The target is the transcription elongation factor GreA/GreB C-terminal domain-containing protein from Paenibacillus.

Target sequence: MSHSLRTVSLREELVQQLVYLDEHKFSILDRGTWESPAERAEVQAMIKRYQETVERILSGDNDALERSMVLVGSRVSLRIGQETLDEPYRIVIPGEAELDEFCISLWSPMGRGLILACPGETVTIQTPFGSDEVLILDNRYE

Starting nanobody, numbered sequentially rather than by an antibody scheme: EVQLVESGGGLVQAGGSLRLSCVASGIFQTRQKWAWYRQPPGNERDWVATIDRDQQIQADSVKGRFTVSRDNAKNTLYLQMNSLEPEDTATYYCWDQAPPIWGQGTLVTVSS

The predicted pose of the binder on its target:
Amino acid sequence: MSHSLRTVSLREELVQQLVYLDEHKFSILDRGTWESPAERAEVQAMIKRYQETVERILSGDNDALERSMVLVGSRVSLRIGQETLDEPYRIVIPGEAELDEFCISLWSPMGRGLILACPGETVTIQTPFGSDEVLILDNRYE
Amino acid sequence: EVQLVESGGGLVQAGGSLRLSCVASGIFQTRQKWAWYRQPPGNERDWVATIDRDQQIQADSVKGRFTVSRDNAKNTLYLQMNSLEPEDTATYYCWDQAPPIWGQGTLVTVSS
């Protein structure tokens, strides 16, 4: 219970994410394995949108945001189509030290669609194979 | 600028009903997604229900007992709570996703 206490506040974690993205976004975009220039542009736009939204959150009251908005580090419970997944998945930036078989890369179509969404929201995830409807059933930040 | 103001909380006996309201002021109603959350005493704030366009989705813990609706002419979101249980005791908050904003909360106490 208490042996996994978070040593930095949510606010501090969000600031660290902004610094990380600002320092590494060109490397991420250049070294990524994007299927097309359009996908690369979507990732670039998502990074900008995430940074802008987090900056707005940090300028205001961020109480309880970890229970509403999907952020990098959030664990989400999902229904994909008609199937509810058994385990929650964590949104991650690839290359972090955390190893968890239930992770969704922020750079993937799934990660891009889920980021900044909230419980009760259905998002449409575009993939090269078509689209999926994904419902967010729960969101928590560890 | 934009404010969300909840009302309708109070003391109710188990098995009873309450209807909560959340009024959005300072904007025209253009929002498609509104939500209710609740924070039980000493616990984290948890999602309760969302209205997304014309679809409503509830958390499993309240499914079948709570209903979300809205009145666009009044910029008001409602939470109809039926078959209340002591475990429903919490401060209930209205949430708007864009911009990310909370209301002040309204306390619901369900006595056994």

All structures and outcomes here are computed, not measured, and real binding may differ.

## Step 1

Glycine in place of Thr50, glutamine in place of Asp52 and leucine in place of Gln97 shift the starting binder's predicted binding very unfavorably. Thr50, in CDR2, hydrogen-bonds to the backbone of target Pro119 and rests on Gly120. Gln97, in CDR3, lies against target Cys118 and hydrogen-bonds to Glu121. Glycine and leucine cannot make those side-chain bonds, a plausible cause, although the variant has no reliable pose to inspect. The starting design remains the best so far, the incumbent.

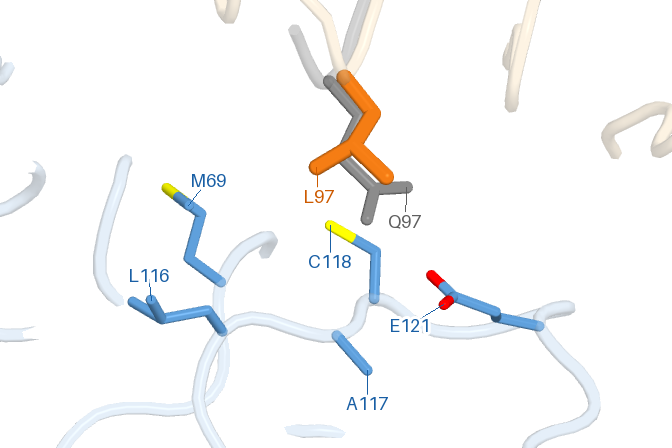
Leucine (orange) in place of Gln97 (gray) is overlaid on the earlier pose, with target residues including Cys118 and Glu121 in blue. In every panel, a dashed line is a polar contact in that particular model; a bond that most other predictions lack is treated as absent in the text.

## Step 2

If the binder is given leucine in place of Lys33, methionine in place of Ile57 and lysine in place of Gln97, it will likely bind far better. The salt bridge to target Glu121 moves from position 33 in CDR1 to Lys97, which also lies against target Cys118, while Leu33 still leans on the glutamate. Met57 keeps the contact with target Leu135 and adds Gly120, though binder Trp47 loses target Leu137.

Position 97 may be the better place for the positive charge, but no single replacement can take the credit. All three carry forward.

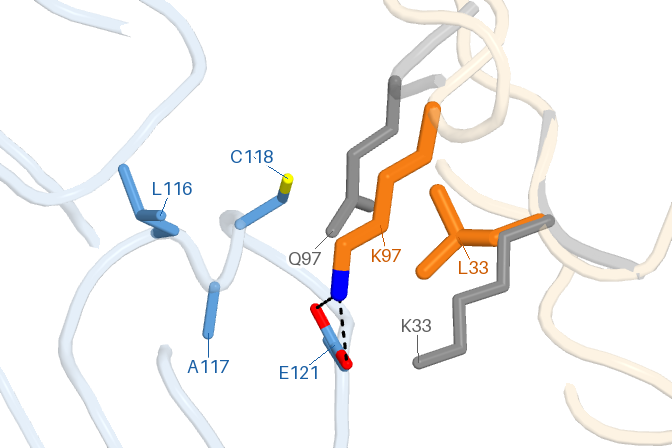
Lysine in place of Gln97 and leucine in place of Lys33 appear with target Cys118 and Glu121.

## Step 3

When proline in place of Thr50, arginine in place of Asp52 and arginine in place of Pro100 are modeled, the complex is greatly destabilized. No dependable pose emerges. Proline at 50 has no hydroxyl to offer target Pro119 and may distort the binder's backbone. The incumbent's Pro100, in CDR3, rests on target Arg56 and Met69 and makes backbone hydrogen bonds to Arg56 and Asn62, so two contact patches change at once.

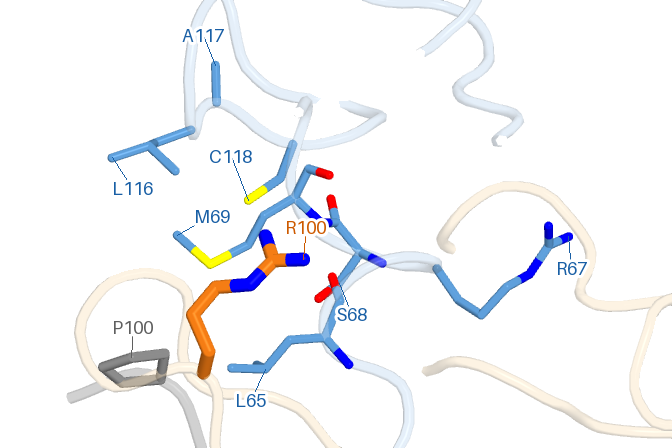
Arginine in place of Pro100 is overlaid on the earlier pose, with target Leu65, Ser68 and Met69.

## Step 4

With leucine in place of Asp52, tyrosine in place of Gln55 and valine in place of Met57, the predicted complex is far less stable. Of these CDR2 residues, Asp52 only grazes target residues 120 to 122, and Gln55 has no consistent partner. Valine may be too short to span target Gly120 and Leu135 as methionine does, but the variant's placement is too uncertain to confirm this.

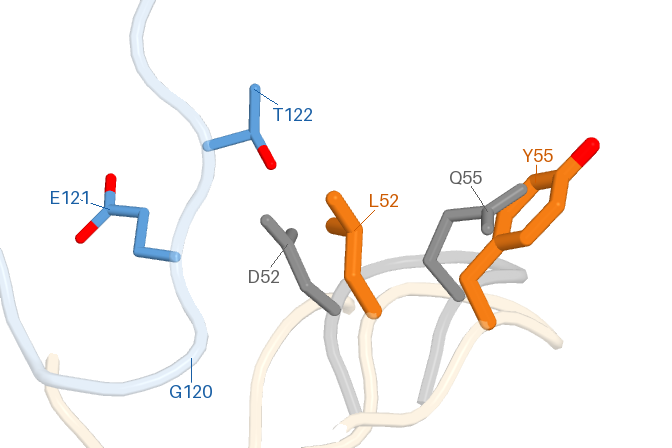
Tyrosine in place of Gln55 and leucine in place of Asp52 are overlaid on the earlier pose, with target Gly120, Glu121 and Thr122.

## Step 5

In the predictions, tryptophan in place of Leu33 and arginine in place of Ile101 appear to compromise binding severely. Trp33 meets target Cys118 instead of Glu121, and binder Met57 loses target Gly120. Arg101 gives up isoleucine's faint contact with target Asn62. The bulky indole may nudge the binder out of position, though its effect is not isolated.

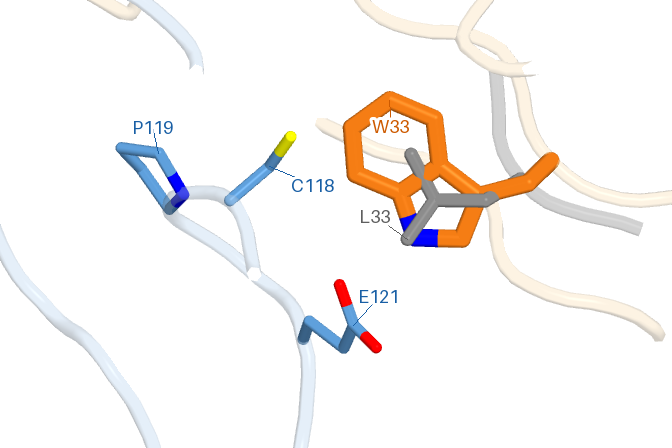
Tryptophan in place of Leu33 appears with target Cys118, Pro119 and Glu121.

## Step 6

Leucine in place of both Thr50 and Met57 shifts the incumbent's predicted binding sharply for the worse. The variant finds no trustworthy pose. Leucine cannot reproduce threonine's hydrogen bond to target Pro119, and its branched shape may fit target Gly120 and Leu135 less well than flexible methionine.

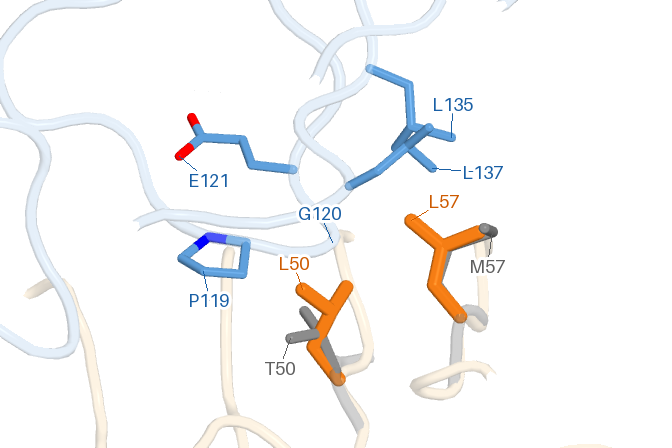
Leucines in place of Met57 and Thr50 are overlaid on the earlier pose, with target Pro119, Gly120 and Leu135.

## Step 7

Given alanine in place of Leu33, serine in place of Asp52 and lysine in place of Pro100, the binder is expected to bind far worse. Alanine probably falls short of target Glu121, and lysine replaces a ring resting on target Arg56 and Met69. Without a reliable new pose, the loss cannot be assigned to any one replacement.

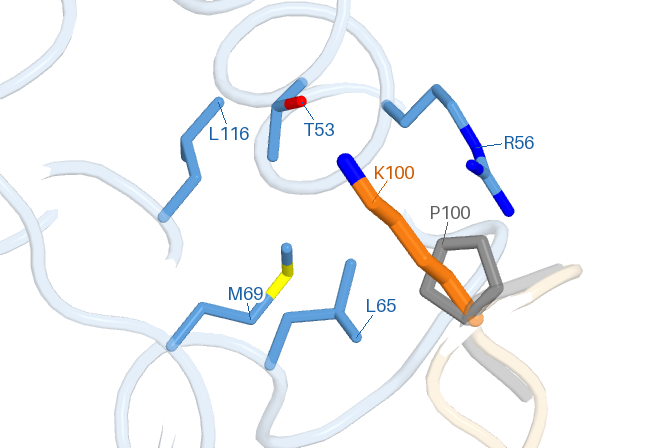
Lysine in place of Pro100 is overlaid on the earlier pose, with target Arg56, Leu65 and Met69.

## Step 8

Modeling arginine in place of Lys97, with leucine in place of both Pro100 and Ile101, strongly destabilizes the complex. The binder can no longer be placed with confidence. Arginine keeps the charge that pairs with target Glu121, so lost charge is no explanation. Three replacements in one short loop may alter how CDR3 meets target Cys118, Arg56 and Met69.

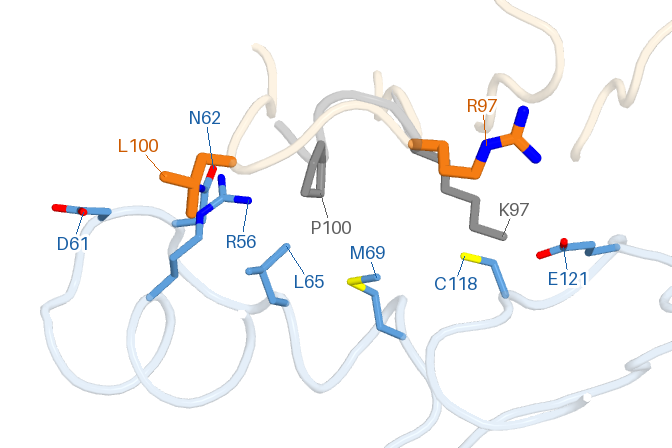
Arginine in place of Lys97 and leucine in place of Pro100 are overlaid on the earlier pose, with target Arg56, Met69 and Glu121.

## Step 9

Following the introduction of leucine in place of Asp52 and aspartate in place of Pro100, the computed complex is much less stable. Aspartate might seem a natural partner for target Arg56, but no credible pose results. Burying a charge where proline meets target Met69 could be costly, as could losing the polar side chain at binder position 52.

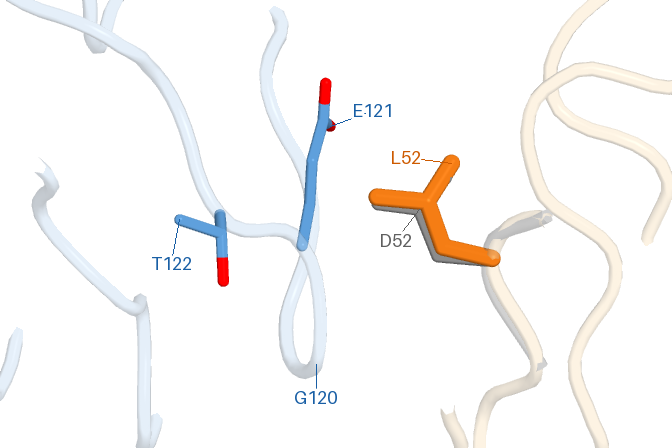
Leucine in place of Asp52 is overlaid on the earlier pose, with target Gly120, Glu121 and Thr122.

## Step 10

Serine in place of Thr50, asparagine in place of Asp52 and glutamine in place of Ile101 appear to weaken predicted binding greatly. Ser50 keeps the hydrogen bond to target Pro119 but loses the packing against Gly120, presumably for want of threonine's methyl group. Binder Leu33 also loses target Glu121, while Asn52 and Gln101 remain at the fringe of the interface. Small packing losses may add up.

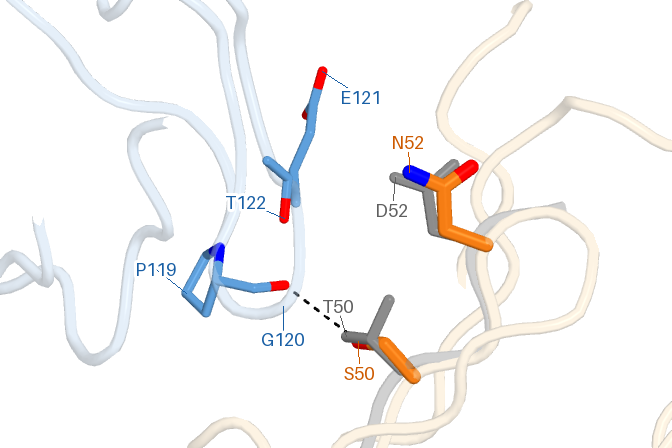
Serine in place of Thr50 and asparagine in place of Asp52 appear with target Pro119 through Thr122.

## Step 11

Leucine in place of Thr50, with alanine in place of both Asp52 and Pro100, moves predicted binding far in the unfavorable direction. The pose becomes indeterminate. As in steps 1, 3 and 6, position 50 loses the hydroxyl that serves target Pro119. The pattern suggests that this bond matters, although other replacements accompany its removal each time.

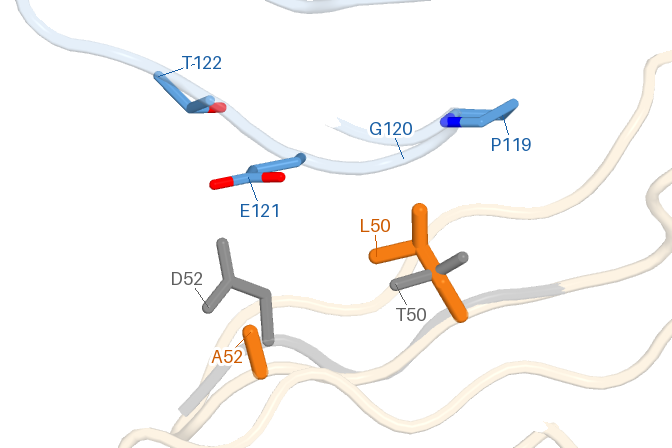
Alanine in place of Asp52 and leucine in place of Thr50 are overlaid on the earlier pose, with target Pro119 through Thr122.

## Step 12

If the binder receives leucine in place of Asp52 and arginine in place of Pro99, it will likely bind much worse. Asp52 only brushes the target and Pro99 has no lasting contact, yet the variant lacks a dependable pose. The contacts do not explain this; an effect on loop shape is possible.

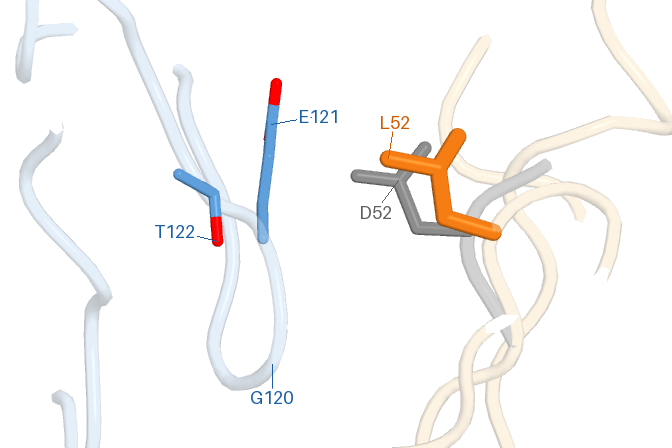
Leucine in place of Asp52 is superimposed on the earlier pose alongside target Gly120 through Thr122.

## Step 13

When serine in place of Thr50, arginine in place of Lys97 and valine in place of Ile101 are modeled, the complex is destabilized. Arg97 retains target Cys118 and the Glu121 salt bridge, and adds a hydrogen bond to the backbone of target Leu116. Binder Glu44 gains contact with target Arg67. However, Ser50 again keeps target Pro119 but loses Gly120, and Val101 no longer grazes target Asn62. Those losses may outweigh the gains: new contacts do not guarantee a better design.

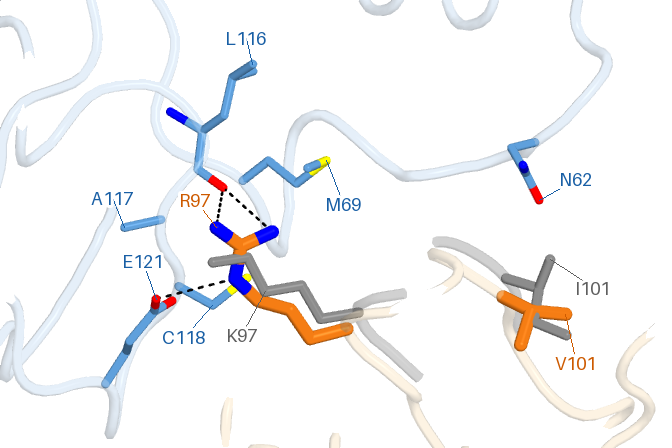
Arginine in place of Lys97 and valine in place of Ile101 appear with target Asn62, Leu116, Cys118 and Glu121.

## Step 14

With glycine in place of Met57 and leucine in place of Pro100, the modeled complex is far less stable. No convincing pose remains. Glycine removes the side chain covering target Gly120 and Leu135, a likely cost, while leucine may fit differently against target Arg56 and Met69.

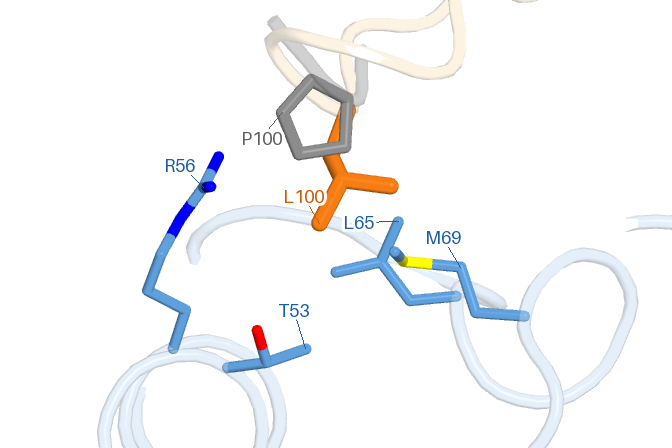
Leucine in place of Pro100 is overlaid on the earlier pose, with target Thr53, Arg56, Leu65 and Met69.

## Step 15

By prediction, isoleucine in place of Leu33 and glycine in place of Gln55 appear to compromise binding. Ile33 still meets target Glu121, position 55 still has no regular partner, and binder Glu44 gains contact with target Arg67. These contacts leave the decline unexplained.

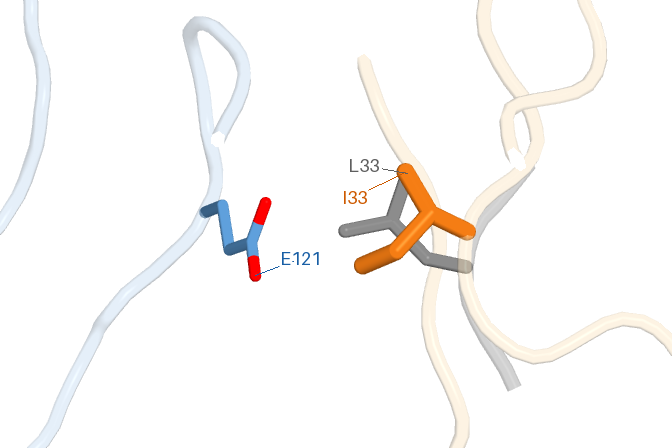
Isoleucine in place of Leu33 appears with target Glu121.

## Step 16

Aspartate in place of Ala98 and serine in place of Pro99, put into the incumbent, shift predicted binding favorably. Neither original CDR3 residue holds a consistent contact, nor does Asp98, but Ser99 makes a backbone hydrogen bond to Arg56, on a target helix. Removing proline's ring may let the loop adjust to form that bond, although the aspartate could also contribute. Both replacements carry forward.

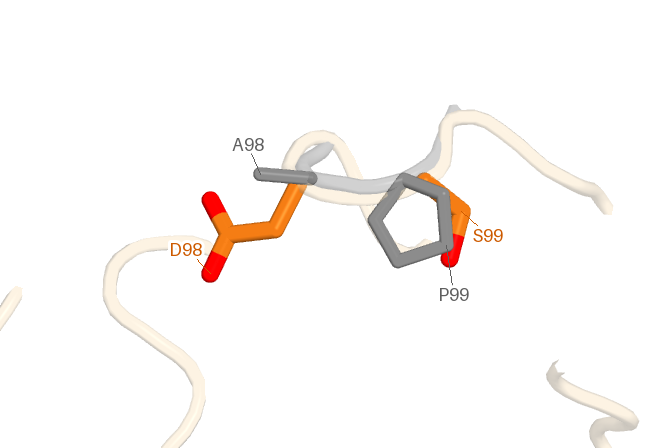
Serine in place of Pro99 and aspartate in place of Ala98 are shown, with no target residue near enough to draw.

## Step 17

Given lysine in place of Pro100 and methionine in place of Ile101, the binder will likely bind about as well as before. Like proline, Lys100 makes a backbone hydrogen bond to target Arg56 and lies against Arg56 and Met69, perhaps through its aliphatic stem. Met101, like isoleucine, only skims target Arg56 and Asn62. Proline is thus dispensable in this setting, a caution against blaming earlier losses on its removal alone. The incumbent stays.

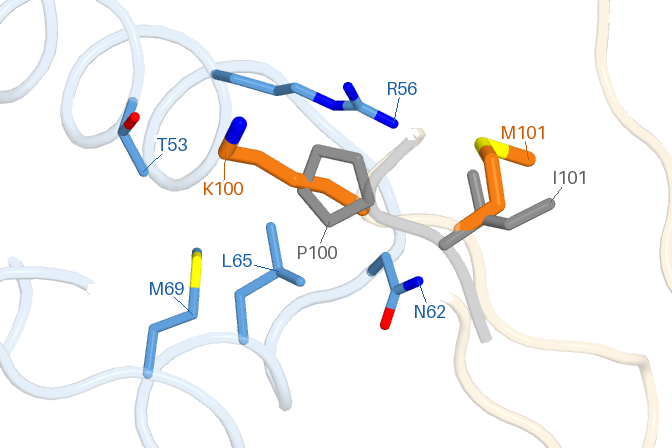
Lysine in place of Pro100 and methionine in place of Ile101 appear with target Arg56, Asn62 and Met69.

## Step 18

When glutamine in place of Met57 and isoleucine in place of Lys97 are modeled, the complex is severely destabilized. Isoleucine cannot form the salt bridge to target Glu121, and glutamine brings a polar amide to the position facing target Leu135. Either could explain why no reliable pose forms.

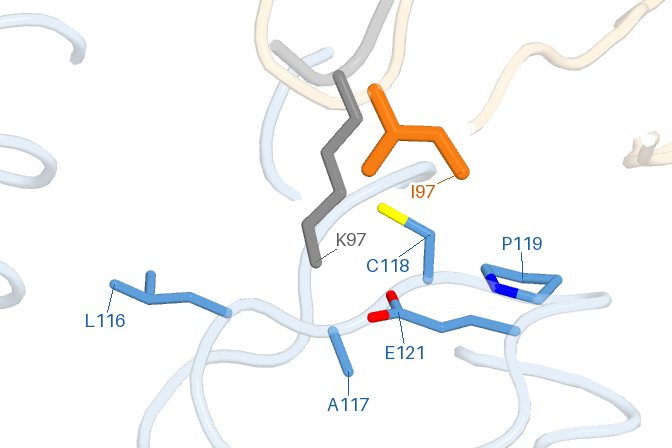
Isoleucine in place of Lys97 is overlaid on the earlier pose, with target Leu116, Cys118 and Glu121.

## What the target asks of a binder

The best design comes from step 16 and carries Leu33, Met57, Lys97, Asp98 and Ser99. It is predicted to bind far better than the start, with moderate confidence in its interface.

Final sequence: EVQLVESGGGLVQAGGSLRLSCVASGIFQTRQLWAWYRQPPGNERDWVATIDRDQQMQADSVKGRFTVSRDNAKNTLYLQMNSLEPEDTATYYCWDKDSPIWGQGTLVTVSS

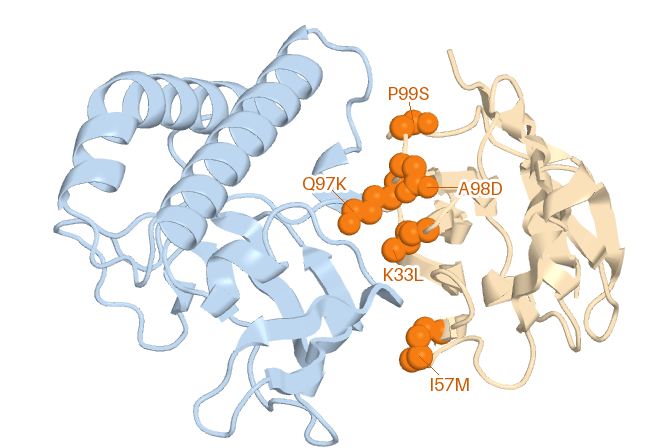
The final complex shows the target in pale blue, the binder in pale orange and the replaced side chains as orange spheres.

Around target Cys118 to Glu121, the predictions favor lysine at binder position 97 to pair with the glutamate, and leucine at 33 to lie against it. They favor threonine at 50, which both bonds to the backbone of target Pro119 and covers Gly120, and a long, flexible, nonpolar methionine at 57 across target Gly120 and Leu135. At target Arg56 they favor backbone hydrogen bonds from binder positions 99 and 100, with proline or possibly lysine at 100 also reaching target Met69.

The framework supplies much of the rest, though its side chains are untested. Binder Asp46 forms a salt bridge with target Arg67, and binder Trp47 covers target Pro119 and Gly120. Binder Tyr37, Arg45 and Trp102, together with Trp95 of CDR3, meet the target between Asn62 and Met69.

The predictions disfavor designs with a nonpolar residue at 97, anything tried besides threonine at 50, shorter or polar replacements for Met57, or alanine or tryptophan at 33. Every design replacing Asp52 also fares far worse, despite that residue's faint contacts. Because all these replacements come in combinations, each preference is an inference, but the predictions favor keeping Asp52 along with the residues that visibly carry the interface.